# Nanobody variants against a bacterial maltose acetyltransferase domain-containing protein

The target was a bacterial maltose acetyltransferase domain-containing protein.

Target sequence: MDRQSMLHSQKIYFCTDEELAKQQMQCLEILYDYNQTRPSEGEKRGEILQRLLGAVGDNCYLEPPLRANWGRHTYLGDNVYANFNLTLVDDTYIYIGNSVMIGPNVTIATAGHPIEPALCRE

Starting nanobody, numbered sequentially along the chain: QVQLQESGGGLVQAGGSLRLSCATSTHLSSIMNVAWFRQAPGKEREFVAVLIIPIDVADYANSVKNRFTISRDNAKNTVYLQMNSLKPEDTAVYYCAALTRNILSTRDSSYDNWGQGTQVTVSS

The predicted pose of the binder on its target:
């Protein structure tokens, strides 16, 4: 019986530190691709944003460059616009509500530590 | 495919309260968000509230903010809409809808899982 089977019935199991670092690296790779998009590649940029964030509403636009240590812990409602250099320190969740406009060089940071030990969802 | 069933509608006097329920056929952990919409006679269906399940965060239309509260009971696979300080303008058929994909939306056209609706009537 493997370790996951022993620890898991209906519960989210705890990630190892190595698994968390791997997941974070995957997020940072997607972020890199986002920031490499050309201004004329709006459709591609939107598709990458959907992969990067936890969930995205309709008609969202974040002007590159985008900074984040995760991205996938951030959730956007509809019609969110952000100007240059939005920084997301999303160690826990960030929700940006509908019809929010964010000026340039805004940093949104969550307090300290991840919200819960059950962040691994396979 | 998530099946949804609303309940709890009825007739209530202005200023009163009602709680609507939306029972889901799957564990709530498999759902990205559950939203409530409403449609009054002769009007387009409009967004009321959404609960973003993974982060347990709610958002509301301005017309119901501070009067309505969305919540859940994981053990019962049910999302609730508590409606307080009801007004005649709140009279409508209320629908719950769900998305399992990583999409958030206030547009009814984005949702592909719907309940059949429950009537709420607020008399003056």
């Amino acid at each position: 019986m493997d370790r996951q089977s022993m620890l898991h019935s209906q519960k989210i199991y705890f990630c190892t530190d190595e698994e968390l670092a791997k997941q974070q690296m995957q997020c940072l790779e997607i972020l890199y691709d986002y920031n490499q998009t050309r201004p004329s590649e709006g459709e591609k940029r939107g598709e990458i944003l959907q992969r990067l964030l936890g969930a995205v509403g309709d008609n969202c636009y974040l002007e590159p460059p985008l900074r984040a240590n995760w991205g996938r812990h951030t959730y956007l409602g509809d019609n969110v616009y952000a100007n240059f250099n939005l920084t997301l320190v999303d160690d826990t969740y960030i929700y940006i509500g509908n019809s929010v406009m964010i000026g340039p060089n805004v940093t949104i940071a969550t307090a300290g530590h991840p919200i819960e030990p059950a962040l691994c969802r396979e | 495919q998530v099946q949804l069933q609303e309940s709890g509608g009825g007739l209530v006097q202005a200023g009163g309260s009602l709680r609507l329920s939306c029972a889901t056929s799957t564990h709530l952990s498999s759902i990205m968000n559950v939203a409530w919409f409403r449609q009054a006679p002769g009007k387009e269906r409009e967004f009321v509230a959404v609960l973003i399940i993974p982060i347990d965060v709610a958002d509301y239309a301005n017309s119901v903010k501070n009067r309505f509260t969305i919540s859940r009971d994981n053990a019962k696979n049910t999302v609730y809409l508590q409606m307080n300080s009801l007004k005649p303008e709140d009279t409508a058929v209320y629908y719950c809808a769900a998305l399992t994909r990583n999409i958030l939306s206030t547009r009814d056209s984005s949702y592909d899982n719907w309940g059949q609706g429950t009537q709420v009537t607020v008399s003056s």

All structures and binding effects here were predicted from computer models of the interface, and none was measured.

## 1. P54Q, L104H and R107H

Swapped into the starting design, P54Q, L104H and R107H severely impaired predicted binding. In CDR2, P54 had only grazed target Y75. In CDR3, L104 had rested against target A55 and shared a backbone hydrogen bond with V56, while R107 had formed a salt bridge with target D58. The variant could not be placed reliably. A mostly neutral histidine is a poor substitute in a salt bridge, but no single replacement could be blamed.

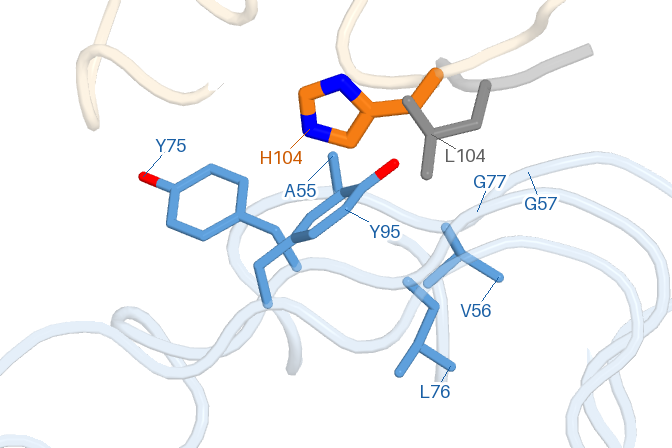
L104H near target A55, V56 and Y95, with the old side chain in gray, the new one in orange and target residues in blue. Only one of the repeated predictions is pictured each time, with dashes for its possible hydrogen bonds; the text goes by what most predictions agree on, which may be fewer bonds.

## 2. M32N

Once M32N was made, the predicted interaction was badly undermined. M32 in CDR1 had lain against A55 in a target loop, and the shorter, polar asparagine left no dependable pose. In this background, the binder may have relied on that nonpolar contact.

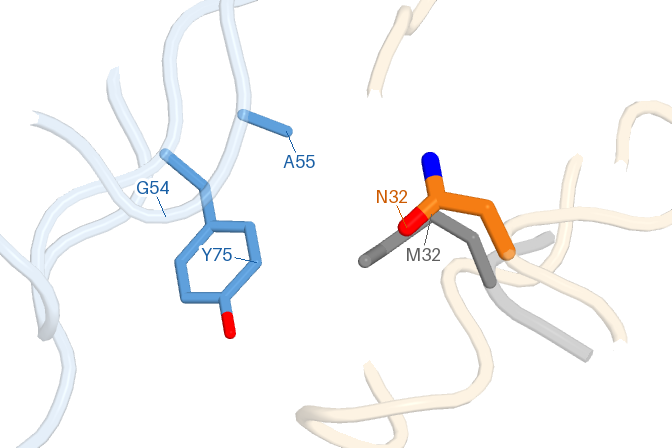
M32N beside target G54, A55 and Y75.

## 3. I103M

Given I103M, the variant was expected to surpass the running best in binding the target. I103 in CDR3 had brushed target Q50, A55 and V56. The more flexible methionine brushed A55, V56 and D58, while binder N102 lost its packing against A55. These contacts did not explain the gain. I103M was carried forward.

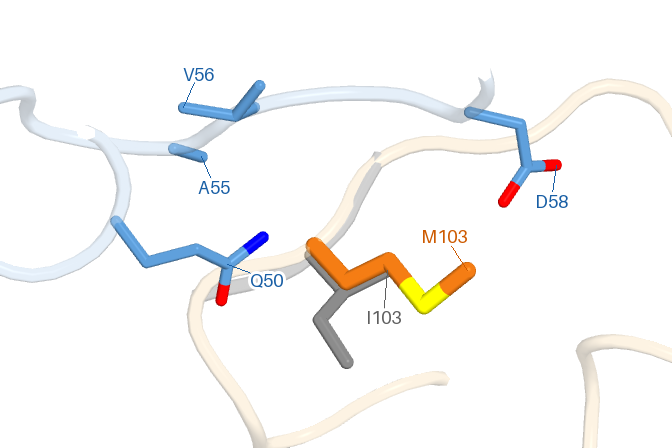
I103M with target Q50, A55, V56 and D58.

## 4. I55L

The I55L variant seemed, in the model, to bind far less strongly than the running best. I55 in CDR2 had nestled against target Y75 and Y93, and with leucine no reliable pose emerged. The two side chains are equal in size but branch at different carbons, which suggested that shape mattered against these rings.

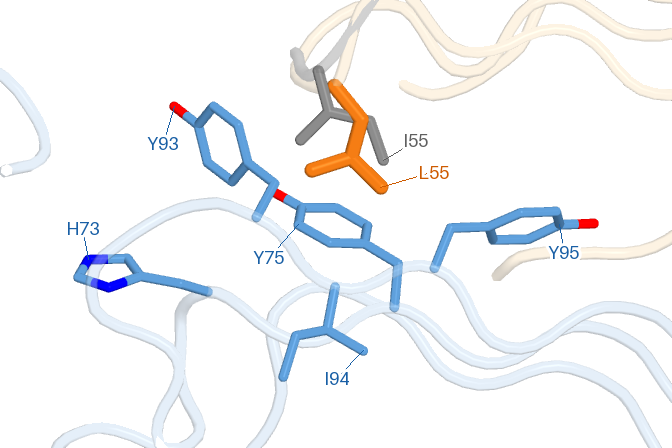
I55L, with the variant laid onto the earlier design's pose, near target Y75, Y93 and Y95.

## 5. V57Y, M103L and S110K

With V57Y, M103L and S110K swapped in, the nanobody ended up a much weaker predicted binder. V57 in CDR2 had sat against Y95 on a target strand. In CDR3, M103 had lightly touched target A55, V56 and D58, and S110 had skimmed D58. The new binding geometry was uncertain. A bulky tyrosine might have crowded target Y95, although its effect was not isolated.

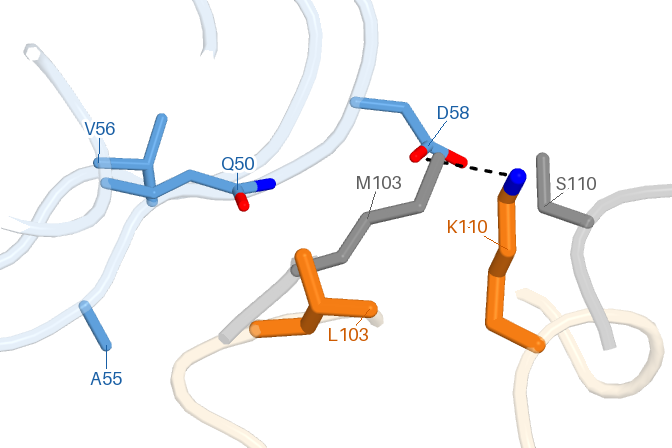
M103L and S110K with target Q50, A55, V56 and D58.

## 6. M103D, R107K and S110G

Introduced into the running best, M103D, R107K and S110G sharply reduced predicted binding. All three CDR3 positions had been near target D58, with R107 supplying a salt bridge. No trustworthy pose remained. Aspartate may have repelled D58, and lysine keeps arginine's charge without its broad hydrogen-bonding group, but these possibilities could not be separated.

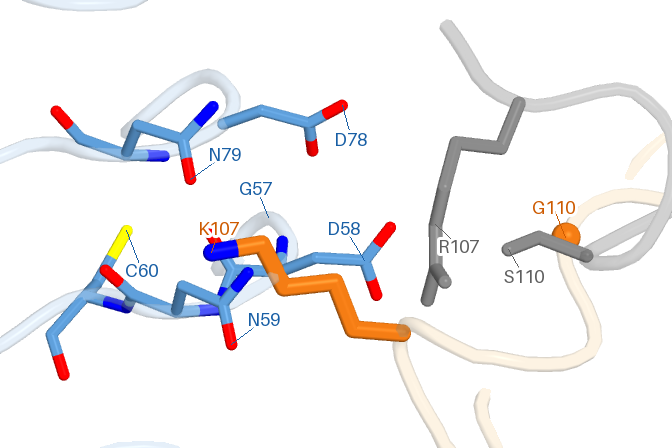
R107K and S110G, with the variant laid onto the earlier design's pose, near target D58 and D78.

## 7. I52T

Once I52T was made, the modelled interaction was greatly weakened. I52 in CDR2 had leaned on Y75 and Y95, both on target strands, and the variant found no convincing placement. Threonine is similarly branched but smaller and more polar, so it probably covered the aromatic surface poorly.

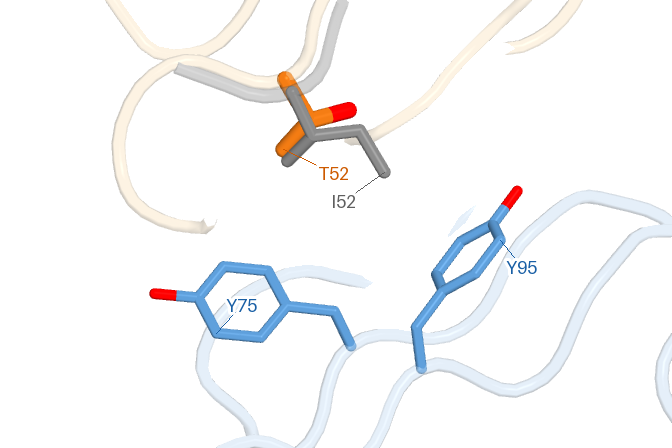
I52T beside target Y75 and Y95.

## 8. S110R

Given S110R, the variant was expected to bind better than the running best. Serine at this CDR3 position had scarcely reached target D58. Arginine lay against that residue and formed a salt bridge with it, so added reach and complementary charge probably accounted for the gain. S110R was kept alongside I103M.

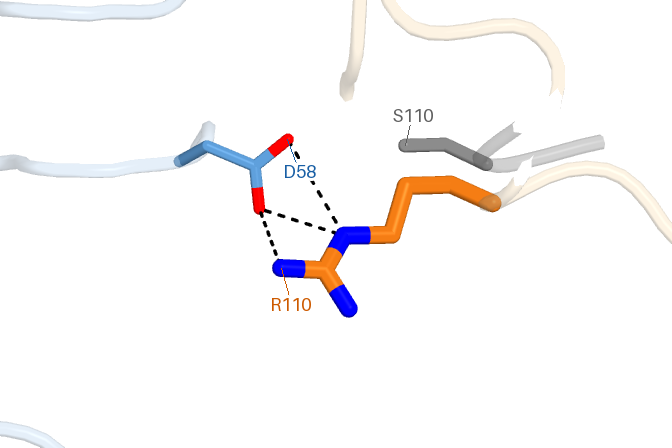
S110R beside target D58.

## 9. I55V

It appeared from the prediction that the I55V variant bound much less strongly than the running best. The packing of I55 against target Y75 and Y93 gave way to an unresolved pose. Valine retains isoleucine's branching but is a carbon shorter. Together with I55L, this suggested that both length and shape mattered.

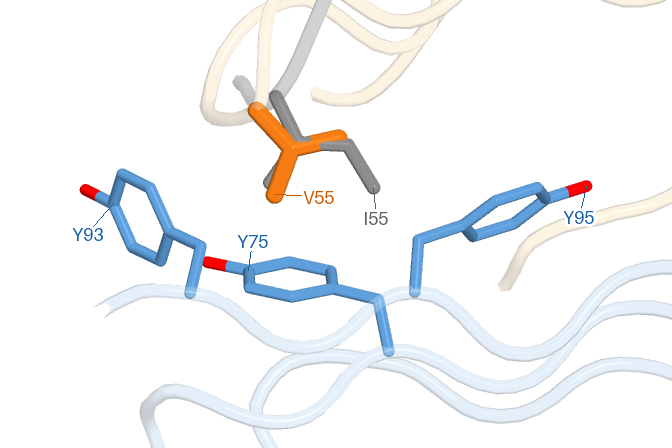
I55V with target Y75, Y93 and Y95.

## 10. M32N

With M32N swapped into the design carrying M103 and R110, the nanobody ended up a far weaker predicted binder. M32 had by now been resting against both A55 and Y75 of the target. Asparagine again gave no reliable pose, so the intervening replacements apparently did not make up for the lost packing.

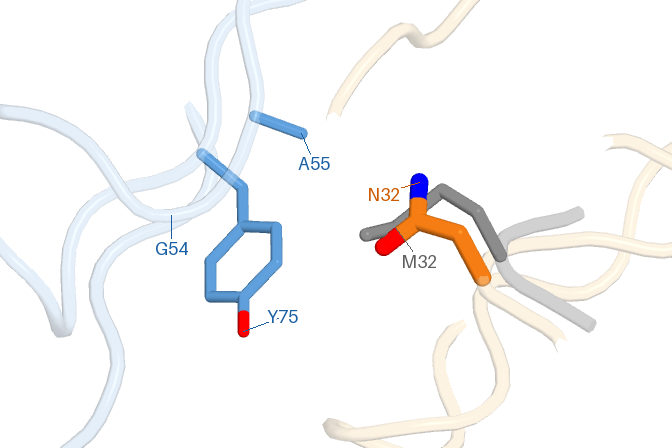
M32N near target G54, A55 and Y75.

## 11. P54I, M103Y and R110N

Placed in the running best, P54I, M103Y and R110N markedly impaired predicted binding. I54 grazed target Y75 and Y93, whereas proline had grazed only Y75. Y103 replaced methionine's faint contacts with packing against target V56 and G57 and a hydrogen bond to D58. N110 hydrogen-bonded to D58 in place of the salt bridge, and binder I52 lost its packing against Y75. Those losses may have outweighed the tyrosine's new contacts, though no replacement was tested separately.

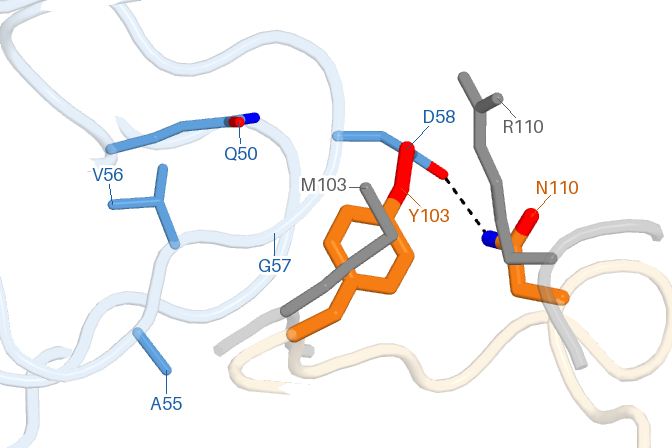
M103Y and R110N with target V56, G57 and D58.

## 12. D59N

Once D59N was made, the computed interaction was heavily undermined. N59 in CDR2 kept the aspartate's hydrogen bond and packing with target Y95. Binder P54, I55 and N102 even gained packing against target Y75, Y95 and A55, respectively. In CDR3, however, S105 lost its hydrogen bond to target D58, and T106 lost its bonds to target D78. Removing the charge may have shifted the binder at the expense of this polar network.

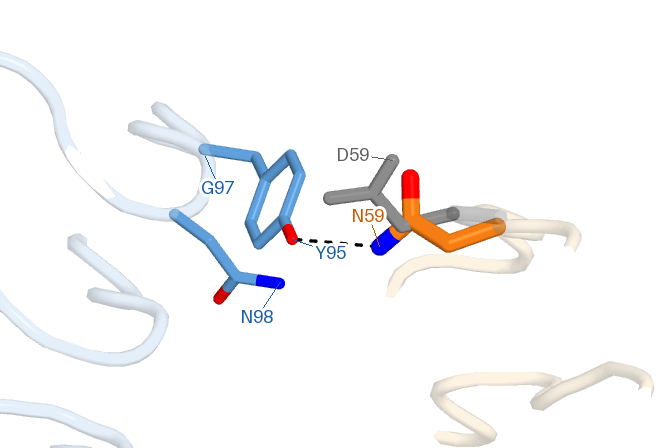
D59N near target Y95, G97 and N98.

## 13. M32N, L99Q and M103I

Given M32N, L99Q and M103I, the variant was expected to outperform the running best in binding. N32 exchanged methionine's packing for a hydrogen bond to the backbone of target G54. The restored I103 settled against Q50 in a target helix, while position 99 in CDR3 made no lasting target contact before or after. Binder N102 gained packing against target G54 and hydrogen bonds to the backbone of L53 and V56, and binder L104 lost its packing against A55.

The binder seemed to have reseated itself along the target loop. M32N had been unfavorable twice alone, including once with I103 present, so its effect apparently depended on context, perhaps on Q99 or its combination with R110. All three replacements were carried forward without individual credit.

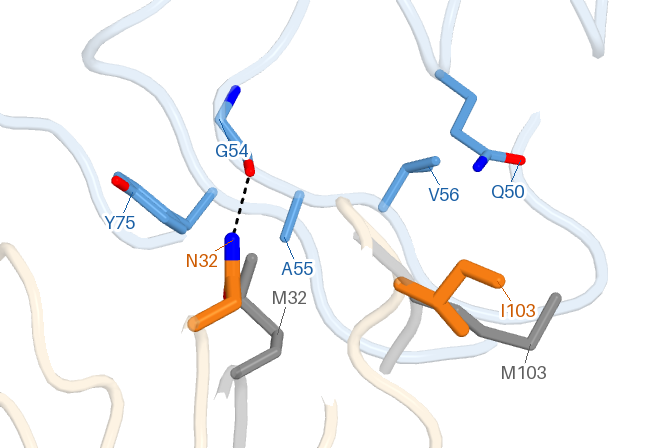
M32N and M103I with target Q50, G54, A55, V56 and Y75.

## 14. H27Y

The H27Y variant seemed, by prediction, to bind about as strongly as the running best. Neither side chain at this CDR1 position made a persistent target contact, which probably explained the indifference. H27 was retained.

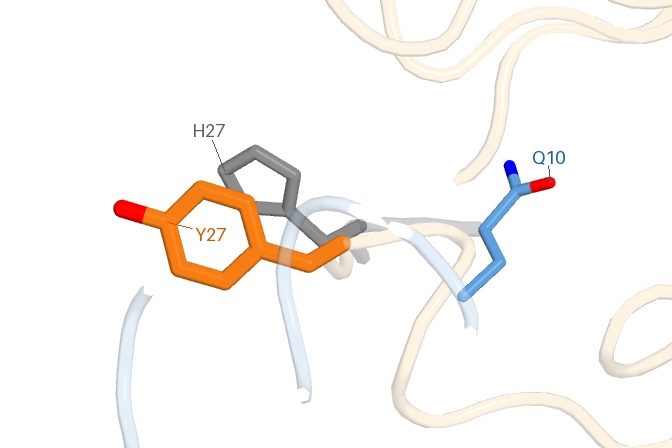
H27Y with target Q10.

## 15. I55F, I103F and R107S

With I55F, I103F and R107S swapped in, the nanobody ended up with far weaker predicted binding. I55 had fitted against target Y75 and Y93, I103 had met target Q50, and R107 had paired with target D58. The variant had no credible pose. Serine could not preserve the salt bridge and either phenylalanine might have been too bulky, so the cause remained ambiguous.

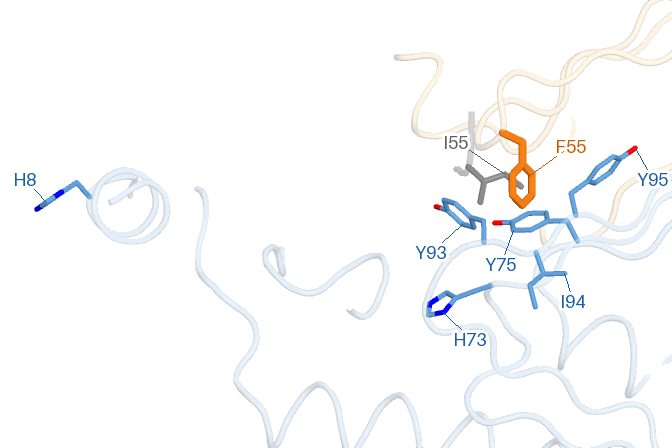
I55F near target Y75, Y93 and Y95.

## 16. D59N

Swapped into the running best that now carried N32 and Q99, D59N impaired predicted binding. This time asparagine lost the hydrogen bond and packing with target Y95, only brushing Y95 and N98. Binder L104 also lost its packing against Y95, although N102 gained some against target Q50. Across both backgrounds, the charged aspartate seemed to hold the interface in place better than its neutral amide.

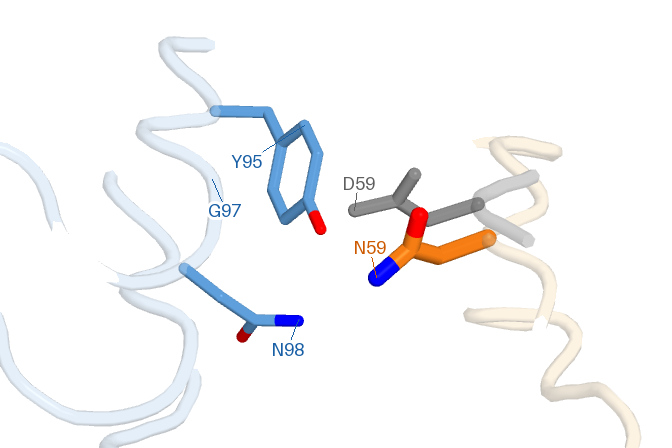
D59N beside target Y95, G97 and N98.

## 17. L104F

Once L104F was made, the predicted interaction was severely weakened. L104 had made backbone hydrogen bonds with target V56 and G57 while its side chain lay against target Y95. Phenylalanine left the pose undetermined. A rigid ring may not have fitted where the backbones approached so closely, which would also be consistent with the earlier variant containing L104H.

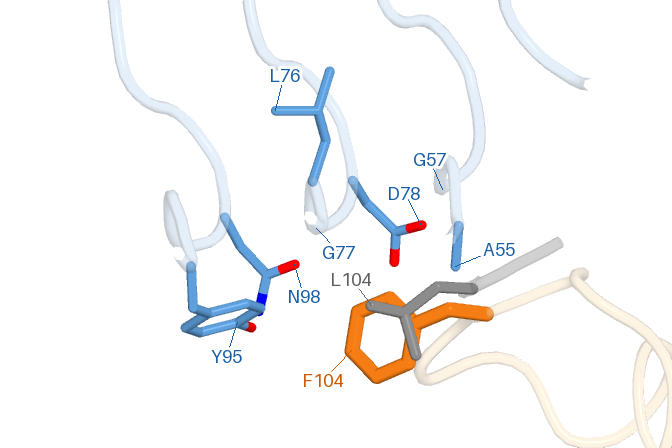
L104F among target A55, G57, L76 and Y95.

## 18. T106L

Given T106L, the variant was expected to fall far short of the running best in binding. T106 in CDR3 had hydrogen-bonded to target D78 through both backbone and side chain. Leucine kept the backbone bond and added packing against target N98, while binder S105 gained a hydrogen bond to D78. These additions apparently did not compensate for losing the threonine hydroxyl beside the carboxylate.

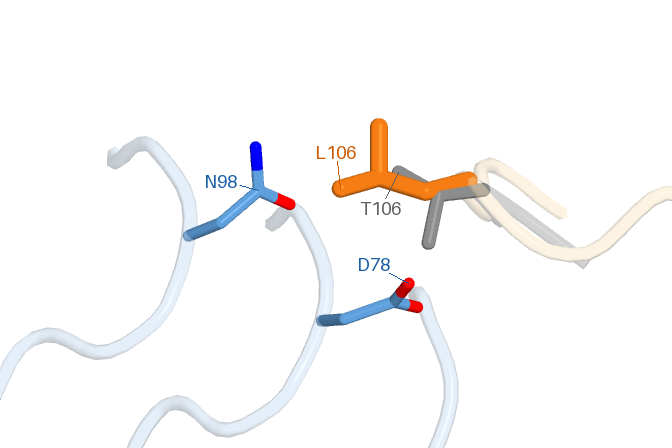
T106L with target D78 and N98.

## The final design and what the target favors

The best design overall was variant 13, which differed from the start by M32N, L99Q and S110R. It was predicted to bind far better than the starting nanobody, with a confidently modelled interface.

Final sequence: QVQLQESGGGLVQAGGSLRLSCATSTHLSSINNVAWFRQAPGKEREFVAVLIIPIDVADYANSVKNRFTISRDNAKNTVYLQMNSLKPEDTAVYYCAAQTRNILSTRDSRYDNWGQGTQVTVSS

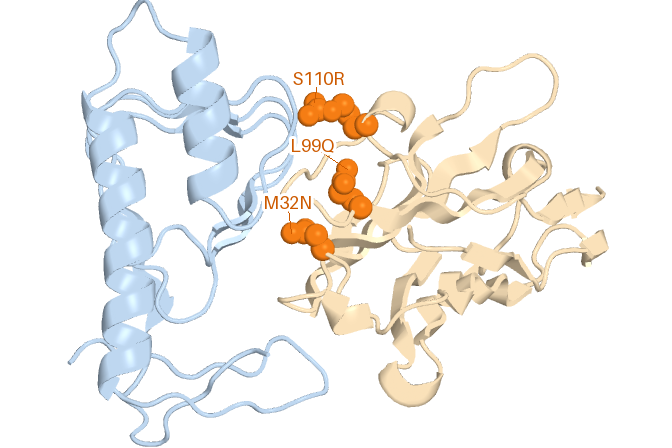
The final complex, with the target in pale blue, the binder in pale orange and the side chains that differ from the start as orange spheres.

Against target Y75, Y93 and Y95, the predictions favored a closely fitted nonpolar surface made of binder I52, P54, I55 and V57, with D59 hydrogen-bonding to Y95. The evidence was clearest for isoleucine at 52 and 55 and aspartate at 59.

Along the target stretch from Q50 to G57, they favored hydrogen bonds to the backbone from binder N32, N102 and L104, with I103 against Q50 and the L104 side chain against Y95. N32 was favorable only in the design that also carried Q99, I103 and R110.

At the target's acidic residues, they favored positive charge and hydroxyl groups: binder R107, R110 and S105 for D58, and T106 for D78. The benefit of R110 was isolated, whereas R107 was only ever replaced in combination.

The changes to avoid, according to the predictions, were a smaller polar residue at binder position 52, even conservative replacements at 55, a neutral amide at 59, an aromatic ring at 104, and leucine in place of the hydroxyl-bearing threonine at 106.